Interviewer: The surface in question belongs to a NIPSNAP domain-containing protein from Planctomycetota. It spans helices, strands and loops, and mixes aromatic side chains with many charged ones. A 92-residue minibinder covers it.

The target sequence is: MNCMLSRRLWMTALLAASTSVPALLGLSLASAPATCLAAESGAAAEQEYYELRIYRNTDPAQQKVVGEYVQQALLPALGRQGIDRIGVFTPTGETKDASLYVLIPYRSLDQLGQQNAALAEDKAYQSAAADFFALPKETPAYERIESRLMKAFAGMPVIELPAESQKKAPRIFELRIYESHNADKARLKVEMFNKGEIDIMKAVKMAPVFYGETLISNDAPNLTYLLSASDAAAHKEHWDAFRTHPDWDVMKKLDRYKDTVTKIHSVMLEPTAYSQI

The starting binder is: GRKRRLRRRIRRIQFISKEVRRKLLKFADEGEEEIVEIILDYLEAFGHGLDEKEMEKLMDKPGDNPDVQSILRELAENDPDLARFLRRYRRR

Here is the predicted structure of the unmutated complex.
Amino acid sequence: MNCMLSRRLWMTALLAASTSVPALLGLSLASAPATCLAAESGAAAEQEYYELRIYRNTDPAQQKVVGEYVQQALLPALGRQGIDRIGVFTPTGETKDASLYVLIPYRSLDQLGQQNAALAEDKAYQSAAADFFALPKETPAYERIESRLMKAFAGMPVIELPAESQKKAPRIFELRIYESHNADKARLKVEMFNKGEIDIMKAVKMAPVFYGETLISNDAPNLTYLLSASDAAAHKEHWDAFRTHPDWDVMKKLDRYKDTVTKIHSVMLEPTAYSQI
Amino acid sequence: GRKRRLRRRIRRIQFISKEVRRKLLKFADEGEEEIVEIILDYLEAFGHGLDEKEMEKLMDKPGDNPDVQSILRELAENDPDLARFLRRYRRR
Repeated sequence: MNCMLSRRLWMTALLAASTSVPALLGLSLASAPATCLAAESGAAAEQEYYELRIYRNTDPAQQKVVGEYVQQALLPALGRQGIDRIGVFTPTGETKDASLYVLIPYRSLDQLGQQNAALAEDKAYQSAAADFFALPKETPAYERIESRLMKAFAGMPVIELPAESQKKAPRIFELRIYESHNADKARLKVEMFNKGEIDIMKAVKMAPVFYGETLISNDAPNLTYLLSASDAAAHKEHWDAFRTHPDWDVMKKLDRYKDTVTKIHSVMLEPTAYSQI
Repeated sequence: GRKRRLRRRIRRIQFISKEVRRKLLKFADEGEEEIVEIILDYLEAFGHGLDEKEMEKLMDKPGDNPDVQSILRELAENDPDLARFLRRYRRR
């Protein structure tokens, strides 16, 4: 896992030591150990990339069809590609939104870019997905897919699984998207999260799952993040604590971060039974 | 003075409509400085958490003012936290 994240050149010193093997057949020994040692020096987590894929469905029947495909074909296939911690969610509360939200973490953009070629060669995937892809255009499985590609914030470079997710206990999530009126203001709001807002959210038990700075979407610039709670009452308590936290009271008044958000979106979500978050 | 500083703060907010800006400037000119300050504090901290305690001050007597109602309705279109707050307050 970490070998790709630690391919950065900051390991050169360790690798150089490995390559000074004595003249006795040292060449045959240098290739494997040096590569592994370089990979292990990547203790600091590299920032992941996130795809938030939203299957837009007109009704619960489409949601069920897409959900079965995701559970039976997509998630196992992505697992075979080394992709885990995939979240799958449905909107909850007073809503008729039948969308299915899929959060897919990638260690690199290369991993994302190779996905379709790997699926094309995955016979288990093709077999499991055959009925899904056989649906005719008059009765499609979903209306459209909306996606955004994001880079994890430096302050939280990898997905963190909440305790309730690890236990498979009842849990809810809130997906929030903040729009900015230009890229510089979006950058400043991301900075605000990194410089303290994330730590405060964690301190008041908001149990964030990820924060993502949008690289590609049709509504950029923006950022997206996902919070978790055991239930609606806990979710409210966490927000109340955040809004009154003394460190937040200071930070939210800093002139540097004024005028950085122009619109907020919020979707309350619950995980499917097979969600890995 | 205070009026001049409030008008400057109103003009700095880039993401509000011309109508909200006009109403805020009118409140400032009419000496309704507390209404303006509460709304400006909200706008300057937009995206940084809704201060429900401060917003409650607008819901009492100022909440009867049609321009305050109109401003809050428009702001709530872009802020689900404010929208939920306003719905809860109407139930009280």

How should I read the results?

Designer: Every structure and outcome here is a computational prediction, judged at the interface, rather than a measurement. Residues numbered up to 92 are the binder's, and higher numbers are the target's. Each trial is compared with the parent, the best design so far.

Interviewer: What happens with Glu52→Met/Pro80→Asp/Asp81→Glu?

Designer: In the starting binder, Glu52 forms a salt bridge with Arg243 but lies near the like-charged Asp240. Pro80 rests against Ile264 and Ser266, and Asp81 pairs with Arg176 and Arg243. The variant ranks about the same, so the parent stays. The pose shifts: Met52 makes no lasting contact, Asp80 hydrogen-bonds to the backbone of Ile264 and Ser266, and Glu81 keeps Arg176 but loses Arg243. Gains and losses may cancel.

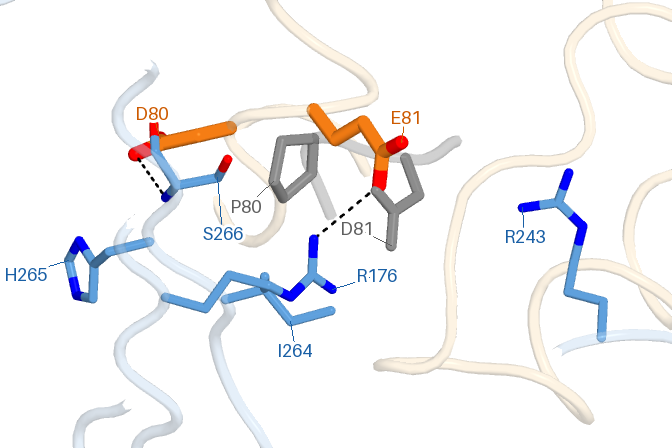
Pro80→Asp and Asp81→Glu near Arg176, Arg243, Ile264 and Ser266, with old side chains gray, new ones orange and target residues blue. Only one of the repeated predictions is pictured each time, with dashes for its possible hydrogen bonds; a bond that most other predictions lack is treated as absent in the text.

Interviewer: What about Leu50→Pro?

Designer: Leu50 sits in a loop and hydrogen-bonds to Arg243 through its backbone. The mutation is predicted to boost binding, and this becomes the parent. Pro50 only grazes Arg243, but Gln14 gains contact with Asp259 and Ala45 with Lys252, while Gly47 and His48 give up some contact with Lys189. Proline restricts the backbone, so it may favor a loop shape that fits better overall.

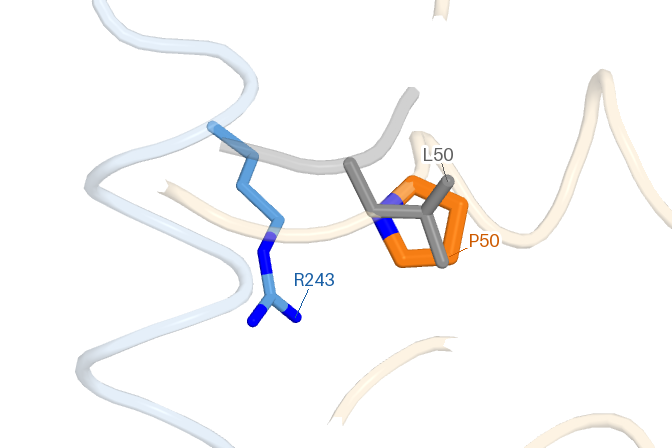
Leu50→Pro beside the target's Arg243.

Interviewer: And Phe15→Met, in another loop?

Designer: In this parent, Phe15 just brushes Asp259, Val261 and Thr262. The modelled interaction gets stronger, so Met15 is carried forward. It packs against Thr262, and its backbone hydrogen-bonds to Asp259. A flexible side chain probably settles against this stretch more easily than a rigid ring.

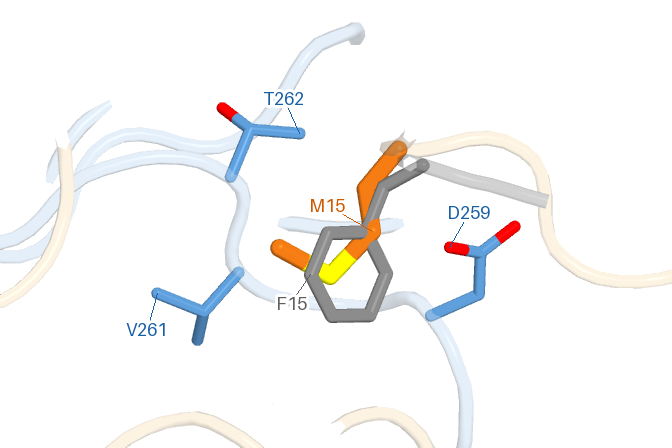
Phe15→Met with Asp259, Val261 and Thr262.

Interviewer: What does Phe46→Asp do?

Designer: The Phe46 ring lies along Val261, Thr262, Lys263 and Ile264. Computed binding goes down sharply. Asp46 does form a salt bridge with Lys189 and hydrogen bonds with Thr260 and Val261, but Gln14 loses its hydrogen bond to His181. The new polar contacts probably cannot repay the lost nonpolar packing and the cost of stripping water from a carboxylate.

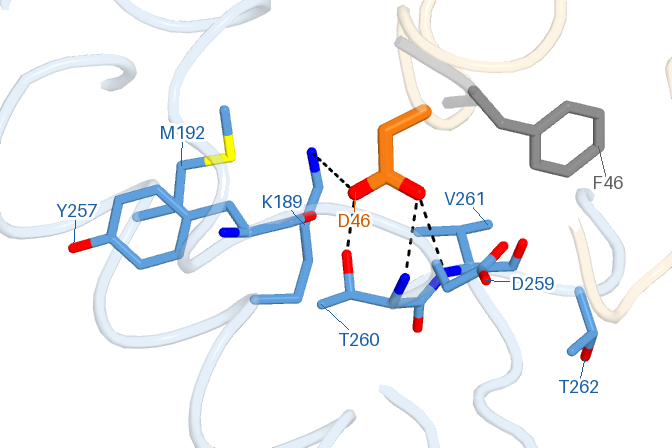
Phe46→Asp among Lys189, Thr260, Val261 and Thr262.

Interviewer: How does Met15→Phe/Pro50→Ile/Asp67→Glu fare?

Designer: Met15 contacts Asp259 and Thr262, Pro50 skims Arg243, and Asp67 has no steady partner on the target. This variant ranks far worse. Phe15 still meets Thr262, but both it and Gln14 lack the backbone hydrogen bonds to Asp259, and Glu44 leaves Lys258. Removing both earlier improvements is a plausible cause, though the three mutations can't be separated.

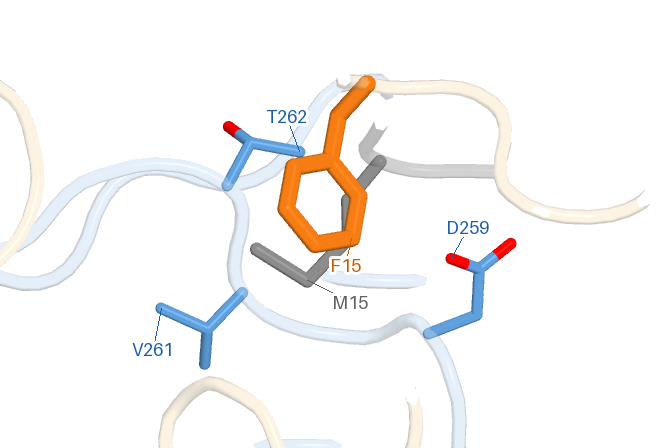
Met15→Phe next to Asp259, Val261 and Thr262.

Interviewer: What about Asp81→Glu on its own?

Designer: Asp81, on a helix, forms salt bridges with Arg176 and Arg243, close to the like-charged Glu174. The variant is predicted to bind much worse. Glu81 keeps both bridges, and the only contact lost is between Pro80 and Ser266, which hardly explains such a drop. The same mutation appeared without a net loss in the first trial, so its effect may depend on the neighbors and the pose.

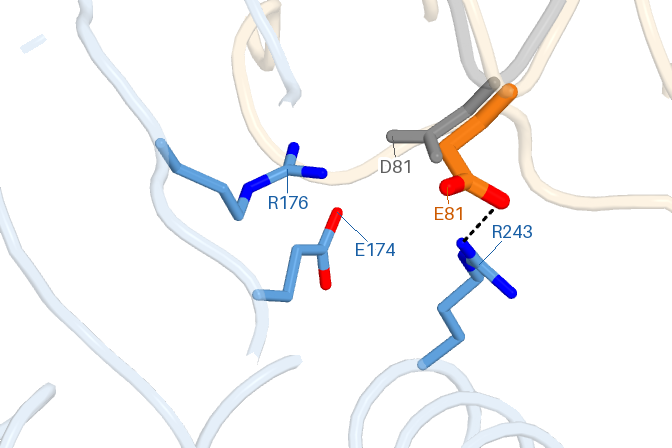
Asp81→Glu with Glu174, Arg176 and Arg243.

Interviewer: What happens with His48→Ile?

Designer: By now His48 nestles among Tyr178, Phe193, Trp239, Phe242 and Trp248, and hydrogen-bonds to Tyr178, Lys189 and Glu197. The mutation is predicted to diminish binding greatly, and no reliable pose emerges. Histidine offers a flat ring and polar nitrogens together, which seems to suit an aromatic pocket that also holds charges. Isoleucine offers neither.

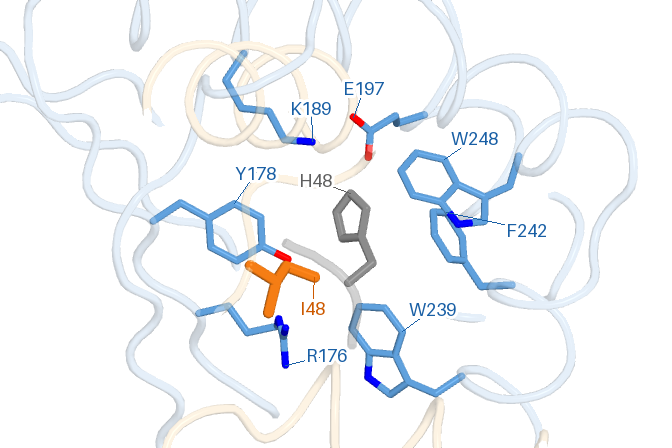
His48→Ile overlaid on the parent's pose, with Tyr178, Lys189, Glu197, Trp239, Phe242 and Trp248.

Interviewer: And next door, Gly47→Lys?

Designer: Gly47 uses its backbone to hydrogen-bond with Arg176 and Tyr178. With lysine, the modelled interaction gets far weaker, and the binder cannot be placed with confidence. There may be no room for a side chain, or the loop may need backbone angles that glycine adopts most easily.

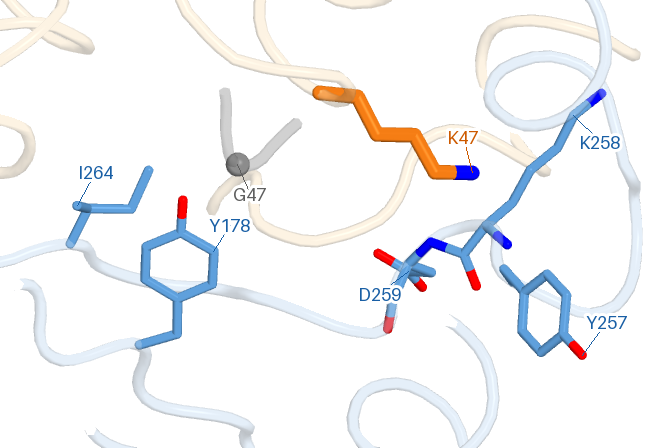
Gly47→Lys overlaid on the parent's pose, near Tyr178, Tyr257, Lys258 and Asp259.

Interviewer: What does Phe46→Leu give?

Designer: Phe46 still covers the target's stretch from Val261 to Ile264. The leucine variant ranks far worse and has no dependable pose. Nonpolar character alone is evidently not enough here, and shape probably matters too.

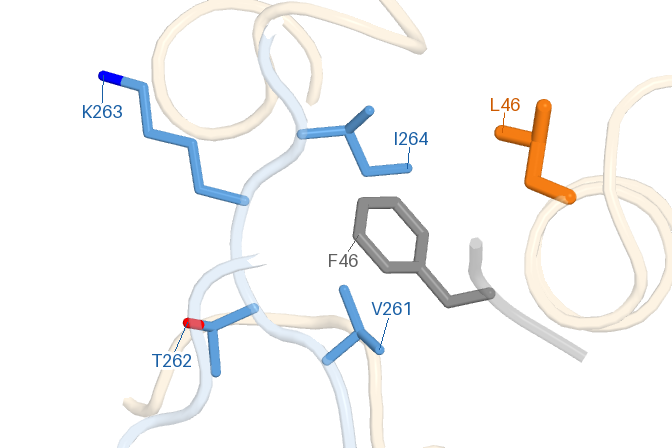
Phe46→Leu overlaid on the parent's pose, against Val261, Thr262, Lys263 and Ile264.

Interviewer: How about Leu25→Arg/Leu43→Ala/Phe46→Pro?

Designer: Both leucines sit in helices without steady target contact, while Phe46 packs on that same stretch. Computed binding goes up, and all three mutations enter the parent. Pro46 occupies a different patch, against Lys189, Met192, Trp248 and Lys252, with a backbone hydrogen bond to Lys189. Glu44 also gains a backbone hydrogen bond with Asp259. Proline may shape the loop to reach this patch, but no variant isolates it, and Arg25 and Ala43 could help indirectly despite staying off the target.

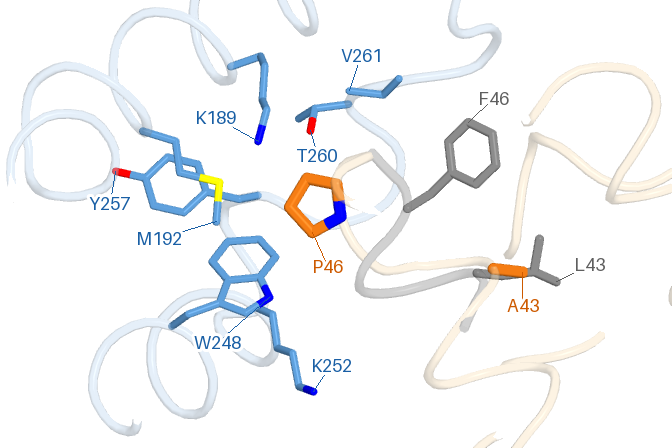
Phe46→Pro and Leu43→Ala, with Lys189, Met192, Trp248 and Lys252.

Interviewer: What is the effect of Arg12→Lys?

Designer: Arg12, in the first helix, makes only glancing contact with Asp259. Predicted binding is essentially unchanged, and the parent keeps arginine. Lys12 is just as marginal, as one might expect when the charge is preserved at the edge of an interface.

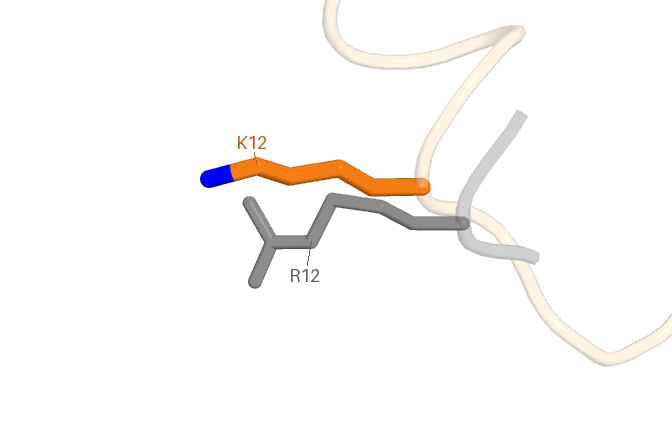
Arg12→Lys, with no target residue close enough to be drawn.

Interviewer: And Asp51→Phe?

Designer: Asp51 is a loop residue that lightly touches Arg243, Thr244 and Lys252. The variant is predicted to bind far worse. Phe51 packs against Lys252, but Pro46 loses Trp248, His48 loses its hydrogen bond to Lys189, and Gln14 loses its bond to His181. The bulky ring may disturb the loop, and it removes a negative charge near two positive side chains.

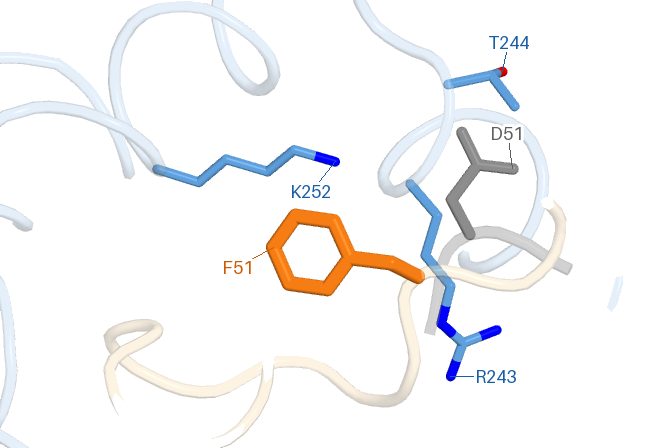
Asp51→Phe near Arg243, Thr244 and Lys252.

Interviewer: What comes of Met15→Gln/His48→Tyr/Pro80→Asn?

Designer: Met15 rests on Thr262, His48 fills the aromatic pocket, and Pro80 lies against Ile264. Computed binding goes down steeply, leaving no trustworthy pose. Tyrosine may be too large to reproduce histidine's hydrogen bonds, but the other two mutations make nonpolar contacts polar and could share the blame.

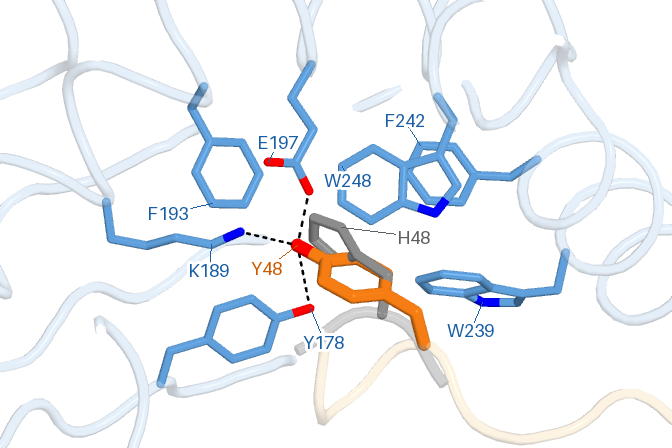
His48→Tyr among Tyr178, Lys189, Phe193, Glu197, Trp239, Phe242 and Trp248.

Interviewer: What about Asn78→Tyr/Pro80→Ile/Asp81→Pro?

Designer: Asn78 packs against Lys263 and makes a backbone hydrogen bond with Ile264, on a target strand. Pro80 also touches Ile264, and Asp81 pairs with Arg176 and Arg243. The modelled interaction gets much weaker, and the binder's placement is uncertain. Pro81 cannot form salt bridges, and the altered backbone may no longer line up with the strand, though the individual effects are unknown.

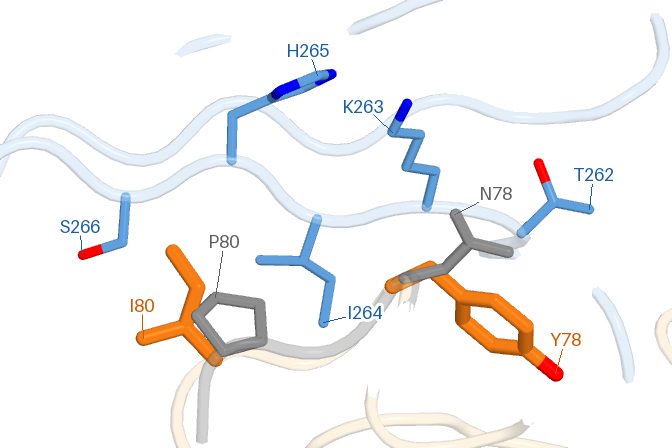
Asn78→Tyr and Pro80→Ile overlaid on the parent's pose, along Lys263, Ile264, His265 and Ser266.

Interviewer: And Ile13→Val/Pro46→Tyr/Gly47→Glu?

Designer: Ile13 scarcely reaches Asp259, Pro46 sits against the patch around Met192 and Trp248, and Gly47 bonds to Arg176 and Tyr178. This ranks far worse, with no convincing pose. Losing glycine could be enough, given the lysine result, but the larger residue at 46 may also contribute.

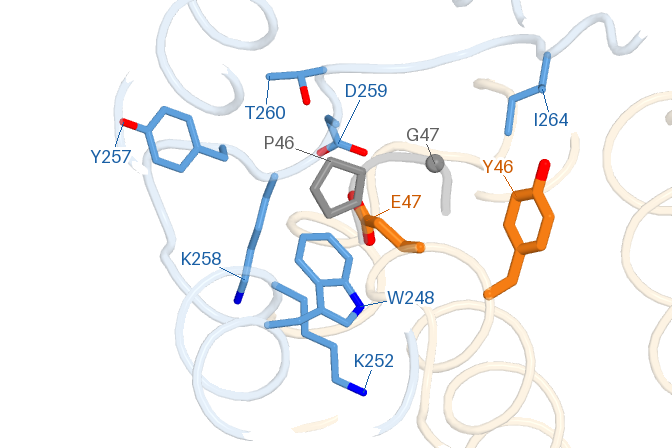
Pro46→Tyr and Gly47→Glu overlaid on the parent's pose, near Trp248, Lys252, Tyr257 and Asp259.

Interviewer: Which design comes out best overall?

Designer: The one carrying Phe15→Met/Leu25→Arg/Leu43→Ala/Phe46→Pro/Leu50→Pro. It ranks far better than the start, and its interface is confidently predicted.

Its sequence is: GRKRRLRRRIRRIQMISKEVRRKLRKFADEGEEEIVEIILDYAEAPGHGPDEKEMEKLMDKPGDNPDVQSILRELAENDPDLARFLRRYRRR

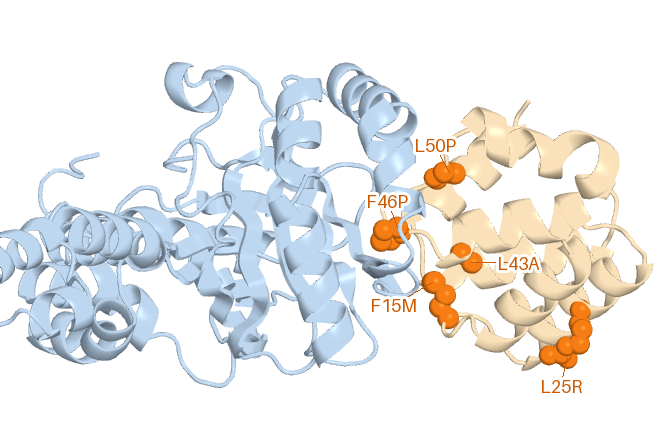
The final complex, with the target pale blue, the binder pale orange and side chains that differ from the start as orange spheres.

Interviewer: So what does this target want from a binder?

Designer: The predictions favor a precisely shaped central loop. It has histidine at 48 for the aromatic pocket, glycine at 47 against Arg176 and Tyr178, and proline at 50. Proline also suits 46, at least alongside Arg25 and Ala43.

On one flank, they favor flexible, nonpolar Met15 on Thr262, with Gln14 and Glu44 holding Asp259 through backbone hydrogen bonds. On the other, they favor keeping Asn78 and Pro80 against the Ile264 strand, and the short acidic Asp81 between Arg176 and Arg243. Position 12 accepts either arginine or lysine.

They argue against aspartate or leucine in place of Phe46, a long side chain at 47, replacing His48, a bulky ring at 51, and lengthening Asp81 alone. In these models, a new contact is worth little if it comes at the expense of the surrounding fit.